# Recognition of a bacterial nuclear transport factor 2 family protein by a minibinder

The target is a bacterial protein of the nuclear transport factor 2 family.

Target sequence: MSMNRAQALTALLGLPLLAQASAAEDATLALLRTQADRWDQAIVAKDRAAIEANMGADFRQIDGAGNLEDKASFVAGLLDPQLQIEPYTVEDFEIRLYGEVALLSGRTRMRGRYAGKAFESHYRYIDVYVRRNGIWQIVSVQISKIAP

Starting minibinder: MSEEDREEIRRIAKRLKESAAREAAAEGATEEQLQRALELIDELARKAKSPEAMKRAFLGGQLFPFLELIEFLEDQLAQ

Structure prediction before any mutation:
């Protein structure tokens, strides 16, 4: 059954509005997890259109060294032909939803090659998504490198 | 190479040196190791034929831990 149990119980038993709000929150969390996974896949695939579609025009990254990058610079770095990122997974993934703002956090051990040299980068991140005009877009990334 | 390109090279080099100093402190690097990295960044900026060389160095700074960045910068200069 595609509808979750809480949604089904709400429809059948006339459960209070709080149960319906919980079901809506669950749907939002599932949407954001899927959206984040697709963004990760687009990054590995170097799919510019998919990468940019997920991002707000006002996007910026704060990297582990405290530098700021805007959307154009961030995308250009991902599309560098000397950069190859292996498919990666996220550990400790968590979403905290605050109305029209969502905080997605996790820890990644990213591997790949850059300019002929293999790398492994271990970091914890926070991705900030906002909902505007009915869609969620990432507007901020901050990372903290985890020392080897 | 244009003056605009030279300005961009200097801006990127400055940002990379600031990043390297913060990372060196975070990773417990020695003052000697930090000084080596700063010298390599300055040399790369002097030899750069376009901002692209500095952009590659900067991305390396984001991908590699500080202690591995020194070797990466040495490799970039050898090319």
């Amino acid at each position: 059954m595609s509808m979750n149990r809480a949604q089904a119980l709400t429809a059948l038993l006339g459960l209070p509005l709080l149960a319906q709000a919980s079901a809506a929150e669950d749907a939002t969390l599932a949407l954001l997890r899927t959206q984040a996974d697709r963004w990760d896949q687009a990054i590995v695939a170097k799919d510019r259109a998919a990468i940019e579609a997920n991002m707000g025009a006002d996007f910026r990254q704060i990297d582990g060294a405290g530098n700021l990058e805007d959307k154009a610079s961030f995308v250009a770095g991902l599309l560098d032909p000397q950069l190859q990122i292996e498919p990666y997974t996220v550990e400790d993934f968590e979403i905290r939803l605050y109305g029209e703002v969502a905080l997605l956090s996790g820890r990644t051990r990213m591997r790949g090659r850059y300019a002929g040299k293999a790398f492994e980068s271990h970091y914890r991140y926070i991705d900030v998504y906002v909902r505007r005009n009915g869609i969620w877009q990432i507007v901020s990334v901050q990372i903290s490198k985890i020392a080897p | 190479m244009s003056e605009e390109d030279r300005e961009e090279i200097r801006r990127i080099a400055k940002r990379l040196k600031e990043s390297a100093a913060r990372e060196a402190a975070a990773e417990g690097a020695t003052e000697e190791q930090l000084q080596r990295a700063l010298e390599l960044i300055d040399e790369l900026a002097r030899k750069a034929k376009s901002p692209e060389a500095m952009k590659r160095a900067f991305l390396g700074g984001q991908l590699f831990p500080f202690l591995e960045l020194i070797e990466f910068l040495e490799d970039q200069l050898a090319q």

All structures and binding effects described here are predicted by computation and have not been measured at the bench.

## The edge near target K117

The first variant changes the binder's F to K at position 64 and E to K at position 71. It ranks lower than the starting design, which remains the incumbent. Originally, the loop residue F64 rests against target Y114, K117 and F119, while E71 in helix 4 forms a salt bridge with K117. The variant cannot be placed reliably, but losing a ring and adding positive charges beside a target lysine are both plausible costs.

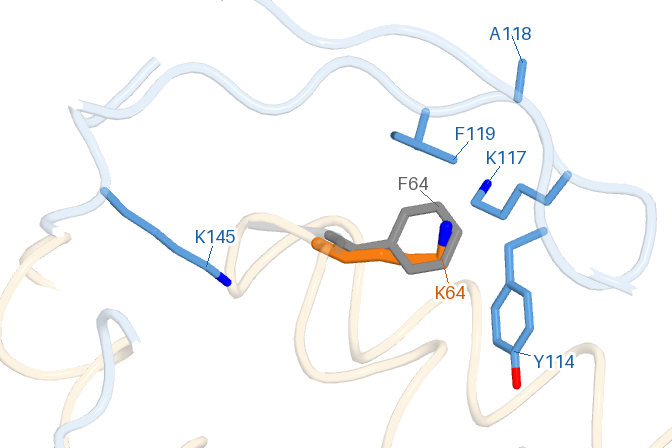
F to K at position 64, overlaid on the earlier design's pose near target Y114, K117, F119 and K145, with the old side chain gray, the new one orange and target residues blue. Each close-up shows one of several predicted models, with close polar atoms joined by dashes; some don't hold up in repeat predictions, and the text doesn't count them.

Next come E to M at position 27 and E to A at position 71. Predicted affinity decreases, and the pose is again uncertain. Binder E27 only grazes target P148, so the likelier cause is that alanine cannot keep the salt bridge to target K117.

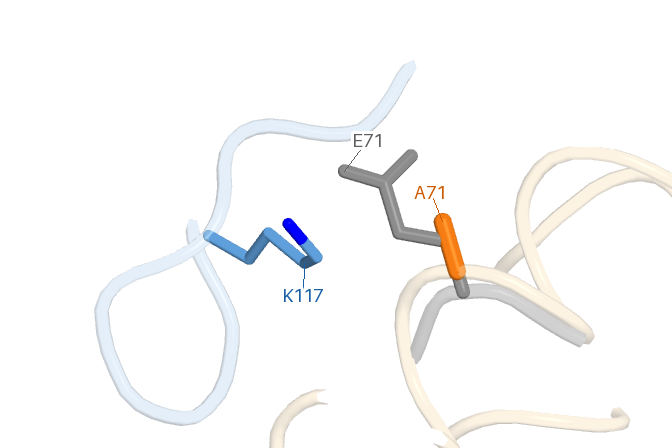
E to A at position 71, beside target K117.

## The target strand from Q61 to E69

With R to K at position 15, in helix 1, the binder outperforms the incumbent in silico by a wide margin and replaces it. The arginine brushes target N67, and the lysine brushes N67, L68 and E69, too small a difference to explain the gain. A shift in the interface may matter more: binder L59 gains contact with target G77 and binder Q62 hydrogen-bonds to target D63, while packing and backbone hydrogen bonds to target K145 are lost.

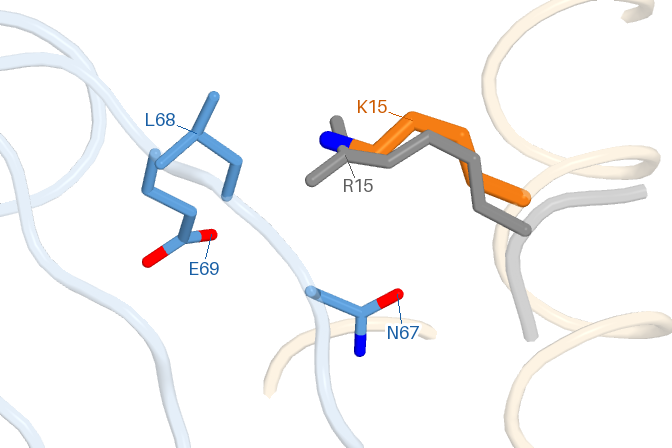
R to K at position 15, with target N67, L68 and E69.

In helix 3, R to E at position 56 is paired with Q to K at position 62. Predicted affinity decreases sharply. Binder E56 keeps the backbone hydrogen bond to target Y114 and adds a hydrogen bond to Q82, while K62 turns the hydrogen bond with target D63 into a salt bridge. These favorable-looking contacts do not account for the result, though charged groups must pay to shed water at an interface.

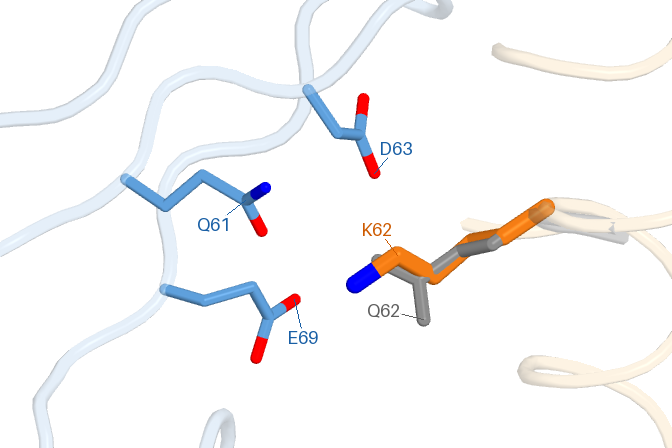
Q to K at position 62, with target Q61, D63 and E69.

## The aromatic patch and the binder's periphery

A variant combining F to Y at position 64, F to I at position 72 and Q to H at position 76 ranks far lower. In the incumbent, both phenylalanines lie against target Y114 and K117, whereas Q76 just reaches A115. No dependable pose emerges. Disturbed aromatic packing is a reasonable inference, but no single mutation can be blamed.

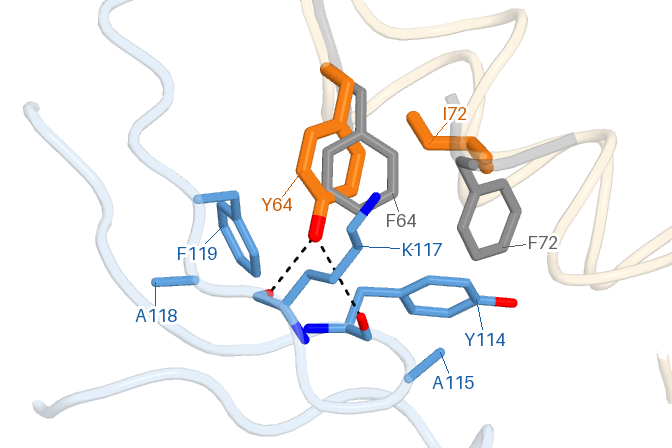
F to Y at position 64 and F to I at position 72, with target Y114, A115, K117 and F119.

R to K at position 6, in helix 1, underperforms heavily in silico. Neither side chain makes lasting contact with the target, so any effect is presumably indirect. Binder Q62 loses its hydrogen bond to target D63, and binder E23 and G61 return to target K145, partly restoring the starting arrangement.

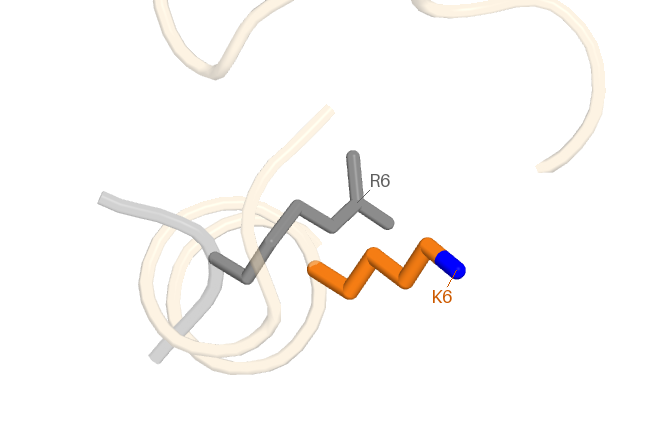
R to K at position 6, with no target residue close enough to draw.

The next variant carries G to A at position 60, Q to L at position 62 and E to K at position 71. Its predicted affinity decreases steeply, and its placement is unresolved. Binder G60 sits at the fringe of target Y114, where a methyl group might crowd. Leucine cannot reproduce the side-chain hydrogen bond to target D63, and K71 may repel target K117.

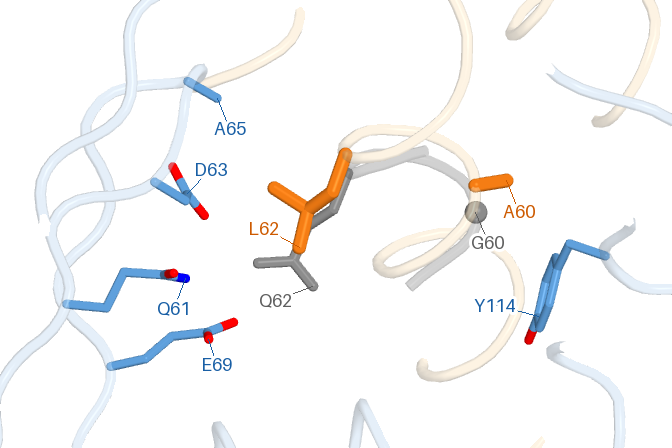
Q to L at position 62 and G to A at position 60, with target D63, A65, E69 and Y114.

Changing K to G at position 49 also ranks much lower. This loop position stays clear of the target, yet binder R22, E23 and L59 lose contacts with target N67, A65 and D80, respectively, and contacts with target K145 reappear. Glycine may loosen the loop and so alter how the helices are presented.

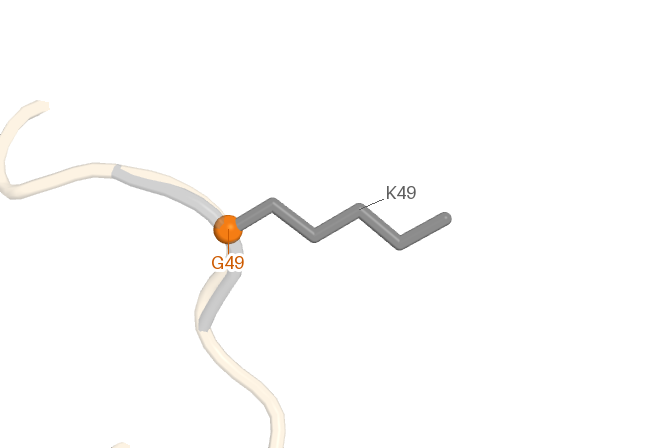
K to G at position 49, with the old binder overlaid on the new pose and no target residue near enough to show.

## Around target A65, K145 and F119

E to M at position 23 and A to K at position 78 together increase predicted affinity, and both pass into the new incumbent. In helix 1, M23 keeps the glutamate's contact with target A65 but gives up its salt bridge to K145. Binder K78 stays off the target, as the alanine does, while R56 gains packing against target Y114. A nonpolar side chain may suit the small, nonpolar A65, although the two mutations are not tested apart.

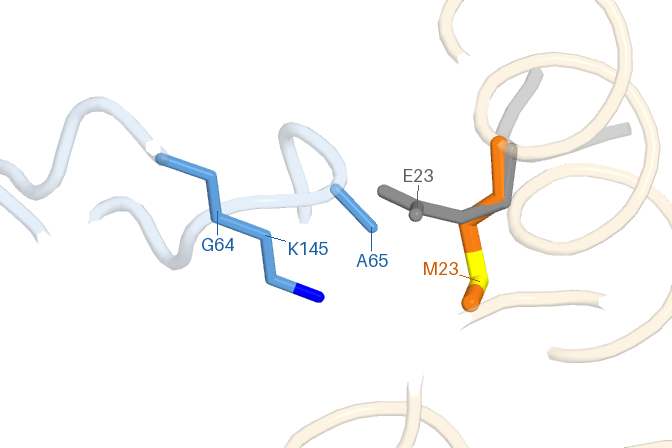
E to M at position 23, with target G64, A65 and K145.

The pairing of K to S at position 15 with L to K at position 63 ranks far lower and yields no trustworthy pose. In this incumbent, K15 lies along target N67 and forms a salt bridge with E69, which serine cannot do. Binder L63 nestles against target Y114 and F119, where a charge is probably unwelcome.

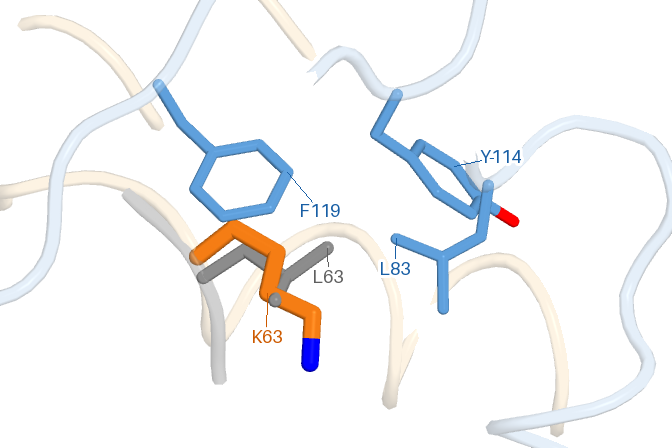
L to K at position 63, with target L83, Y114 and F119.

Another variant introduces R to K at position 6, G to S at position 61 and L to E at position 67. It outperforms the incumbent in silico, and all three mutations are retained. Binder positions 6 and 67 remain out of steady contact, and S61 skims target K145 as the glycine does, so the contacts leave the gain unexplained. Since K6 alone fares poorly in an earlier background, its effect may depend on context or be offset here.

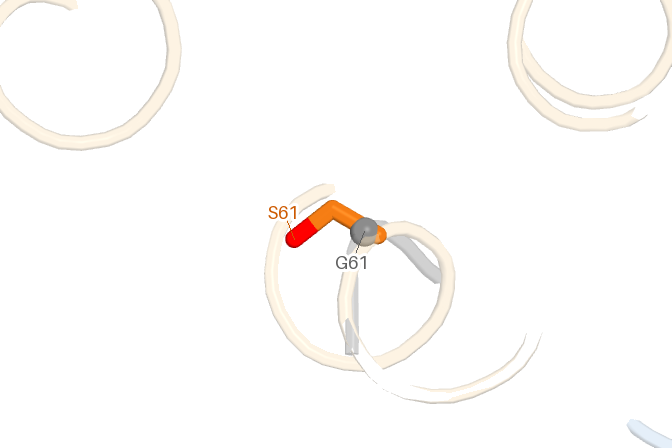
G to S at position 61, with no target residue within drawing range.

## Target N67 and the surface around Y114

S to H at position 19, together with E to Q at position 27, greatly decreases predicted affinity. Binder S19 hydrogen-bonds to target N67, whereas the bulkier histidine leans on A65; position 27 loses only a faint contact with target K145. Binder R22 also releases N67, and R56 and F58 lose packing against target Y114 and E69. Disruption of the polar network around N67 is a likely contributor.

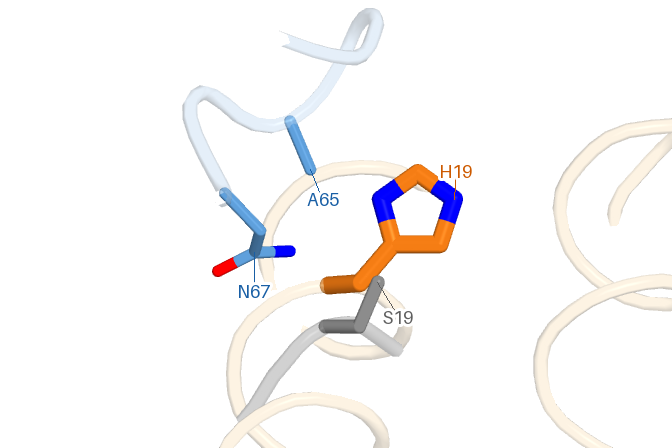
S to H at position 19, with target A65 and N67.

A variant with A to S at position 26, R to K at position 56 and F to Y at position 64 underperforms markedly in silico. Binder position 26 stays away from the target. K56 and Y64 both trade packing against target Y114 for hydrogen bonds: K56 with Q82 and Y114, and Y64 with the backbone of Y114 and K117. Binder E68 also leaves target K117. The new polar contacts apparently fail to repay the lost packing.

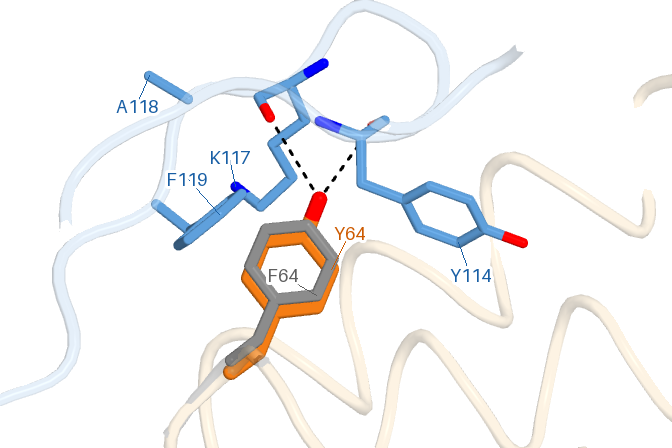
F to Y at position 64, with target Y114, K117, A118 and F119.

R to K at position 22, L to F at position 63 and E to A at position 71 give a much lower rank. Binder K22 lacks the arginine's hydrogen bonds to target N67 and the A65 backbone. A71 loses the salt bridge to target K117, and binder E68 withdraws from it too. Binder F63 keeps target Y114 and F119 and reaches L83 as well, but any benefit seems outweighed.

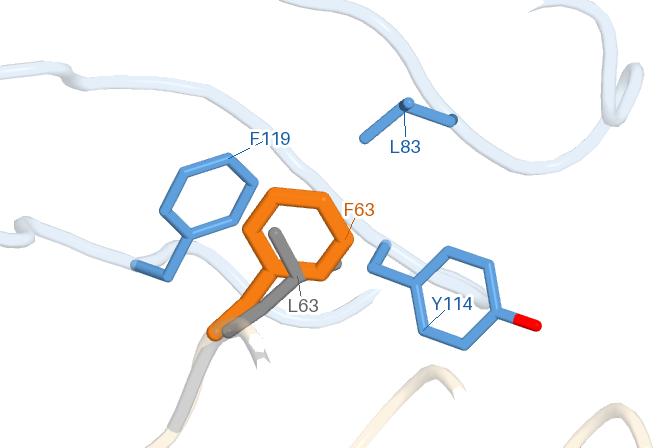
L to F at position 63, with target L83, Y114 and F119.

On its own, F to R at position 72 causes a large decrease in predicted affinity. The phenylalanine fits against target Y114, A115 and K117, which the arginine merely brushes. Binder K15 and F64 gain contacts, while R56 and E68 lose theirs with target Y114 and K117. A flexible, positive side chain seems a poor substitute for a ring beside a lysine.

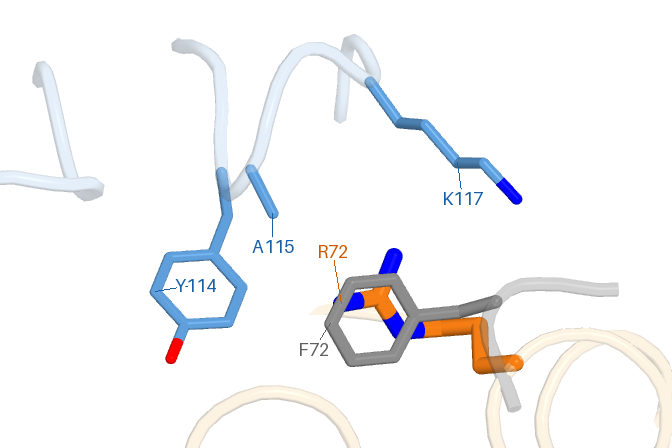
F to R at position 72, with target Y114, A115 and K117.

L to N at position 59, in helix 3, ranks far lower as well. Leucine spans target G77, D80 and Y114, but asparagine keeps only a slight touch on G77. Binder R56 shifts its packing from target Y114 to D80, and K15 and F58 lose packing against target N67 and E69. The leucine probably supplies a nonpolar anchor that an amide cannot.

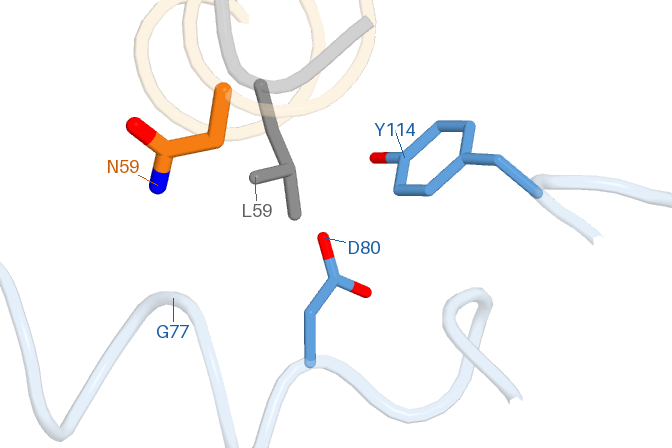
L to N at position 59, with target G77, D80 and Y114.

With S to M at position 19 and F to M at position 64, predicted affinity decreases substantially and the pose becomes uncertain. Methionine offers neither the hydroxyl that bonds to target N67 nor the flat ring that meets target Y114, K117 and F119. Either loss could be responsible.

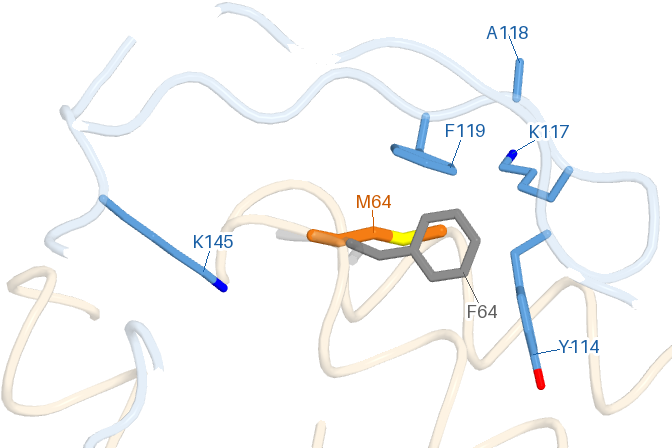
F to M at position 64, with target Y114, K117, F119 and K145.

## The complete interface

The best design ranks far higher than the start and has a confidently predicted interface. It carries K6, K15, M23, S61, E67 and K78.

Final minibinder: MSEEDKEEIRRIAKKLKESAARMAAAEGATEEQLQRALELIDELARKAKSPEAMKRAFLGSQLFPFEELIEFLEDQLKQ

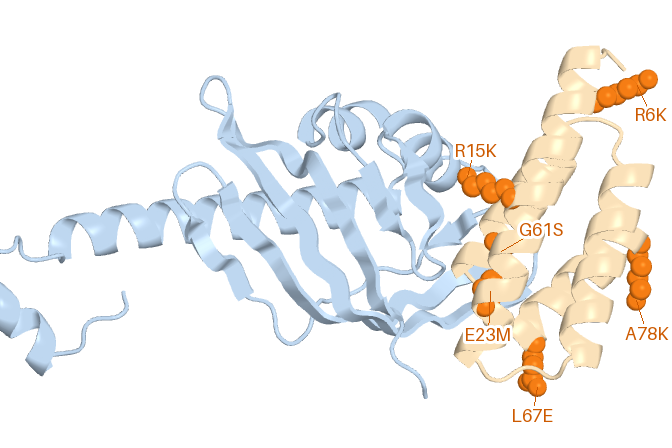
The whole final complex, with the target pale blue, the binder pale orange and side chains that differ from the start as orange spheres.

The predictions favor a nonpolar cluster around target Y114 and F119, formed by binder leucines at 59 and 63 and phenylalanines at 64 and 72, with R56 alongside. Single mutations support positions 59 and 72; the case for the others rests on combined changes.

Along the neighboring target strand, the predictions favor precise polar partners from the binder: lysine at 15 for E69, serine at 19 and arginine at 22 for N67, and glutamine at 62 for D63, with F58 covering N67 and E69. Target K117 is best served by glutamate at binder position 71, with E68 nearby, while the salt bridge to target K145 appears dispensable.

The modelled outcomes argue against polar or charged replacements in the nonpolar cluster, positive charge facing target K117, bulky side chains at binder position 19 and glycine at loop position 49. They also discourage trading established packing for extra hydrogen bonds.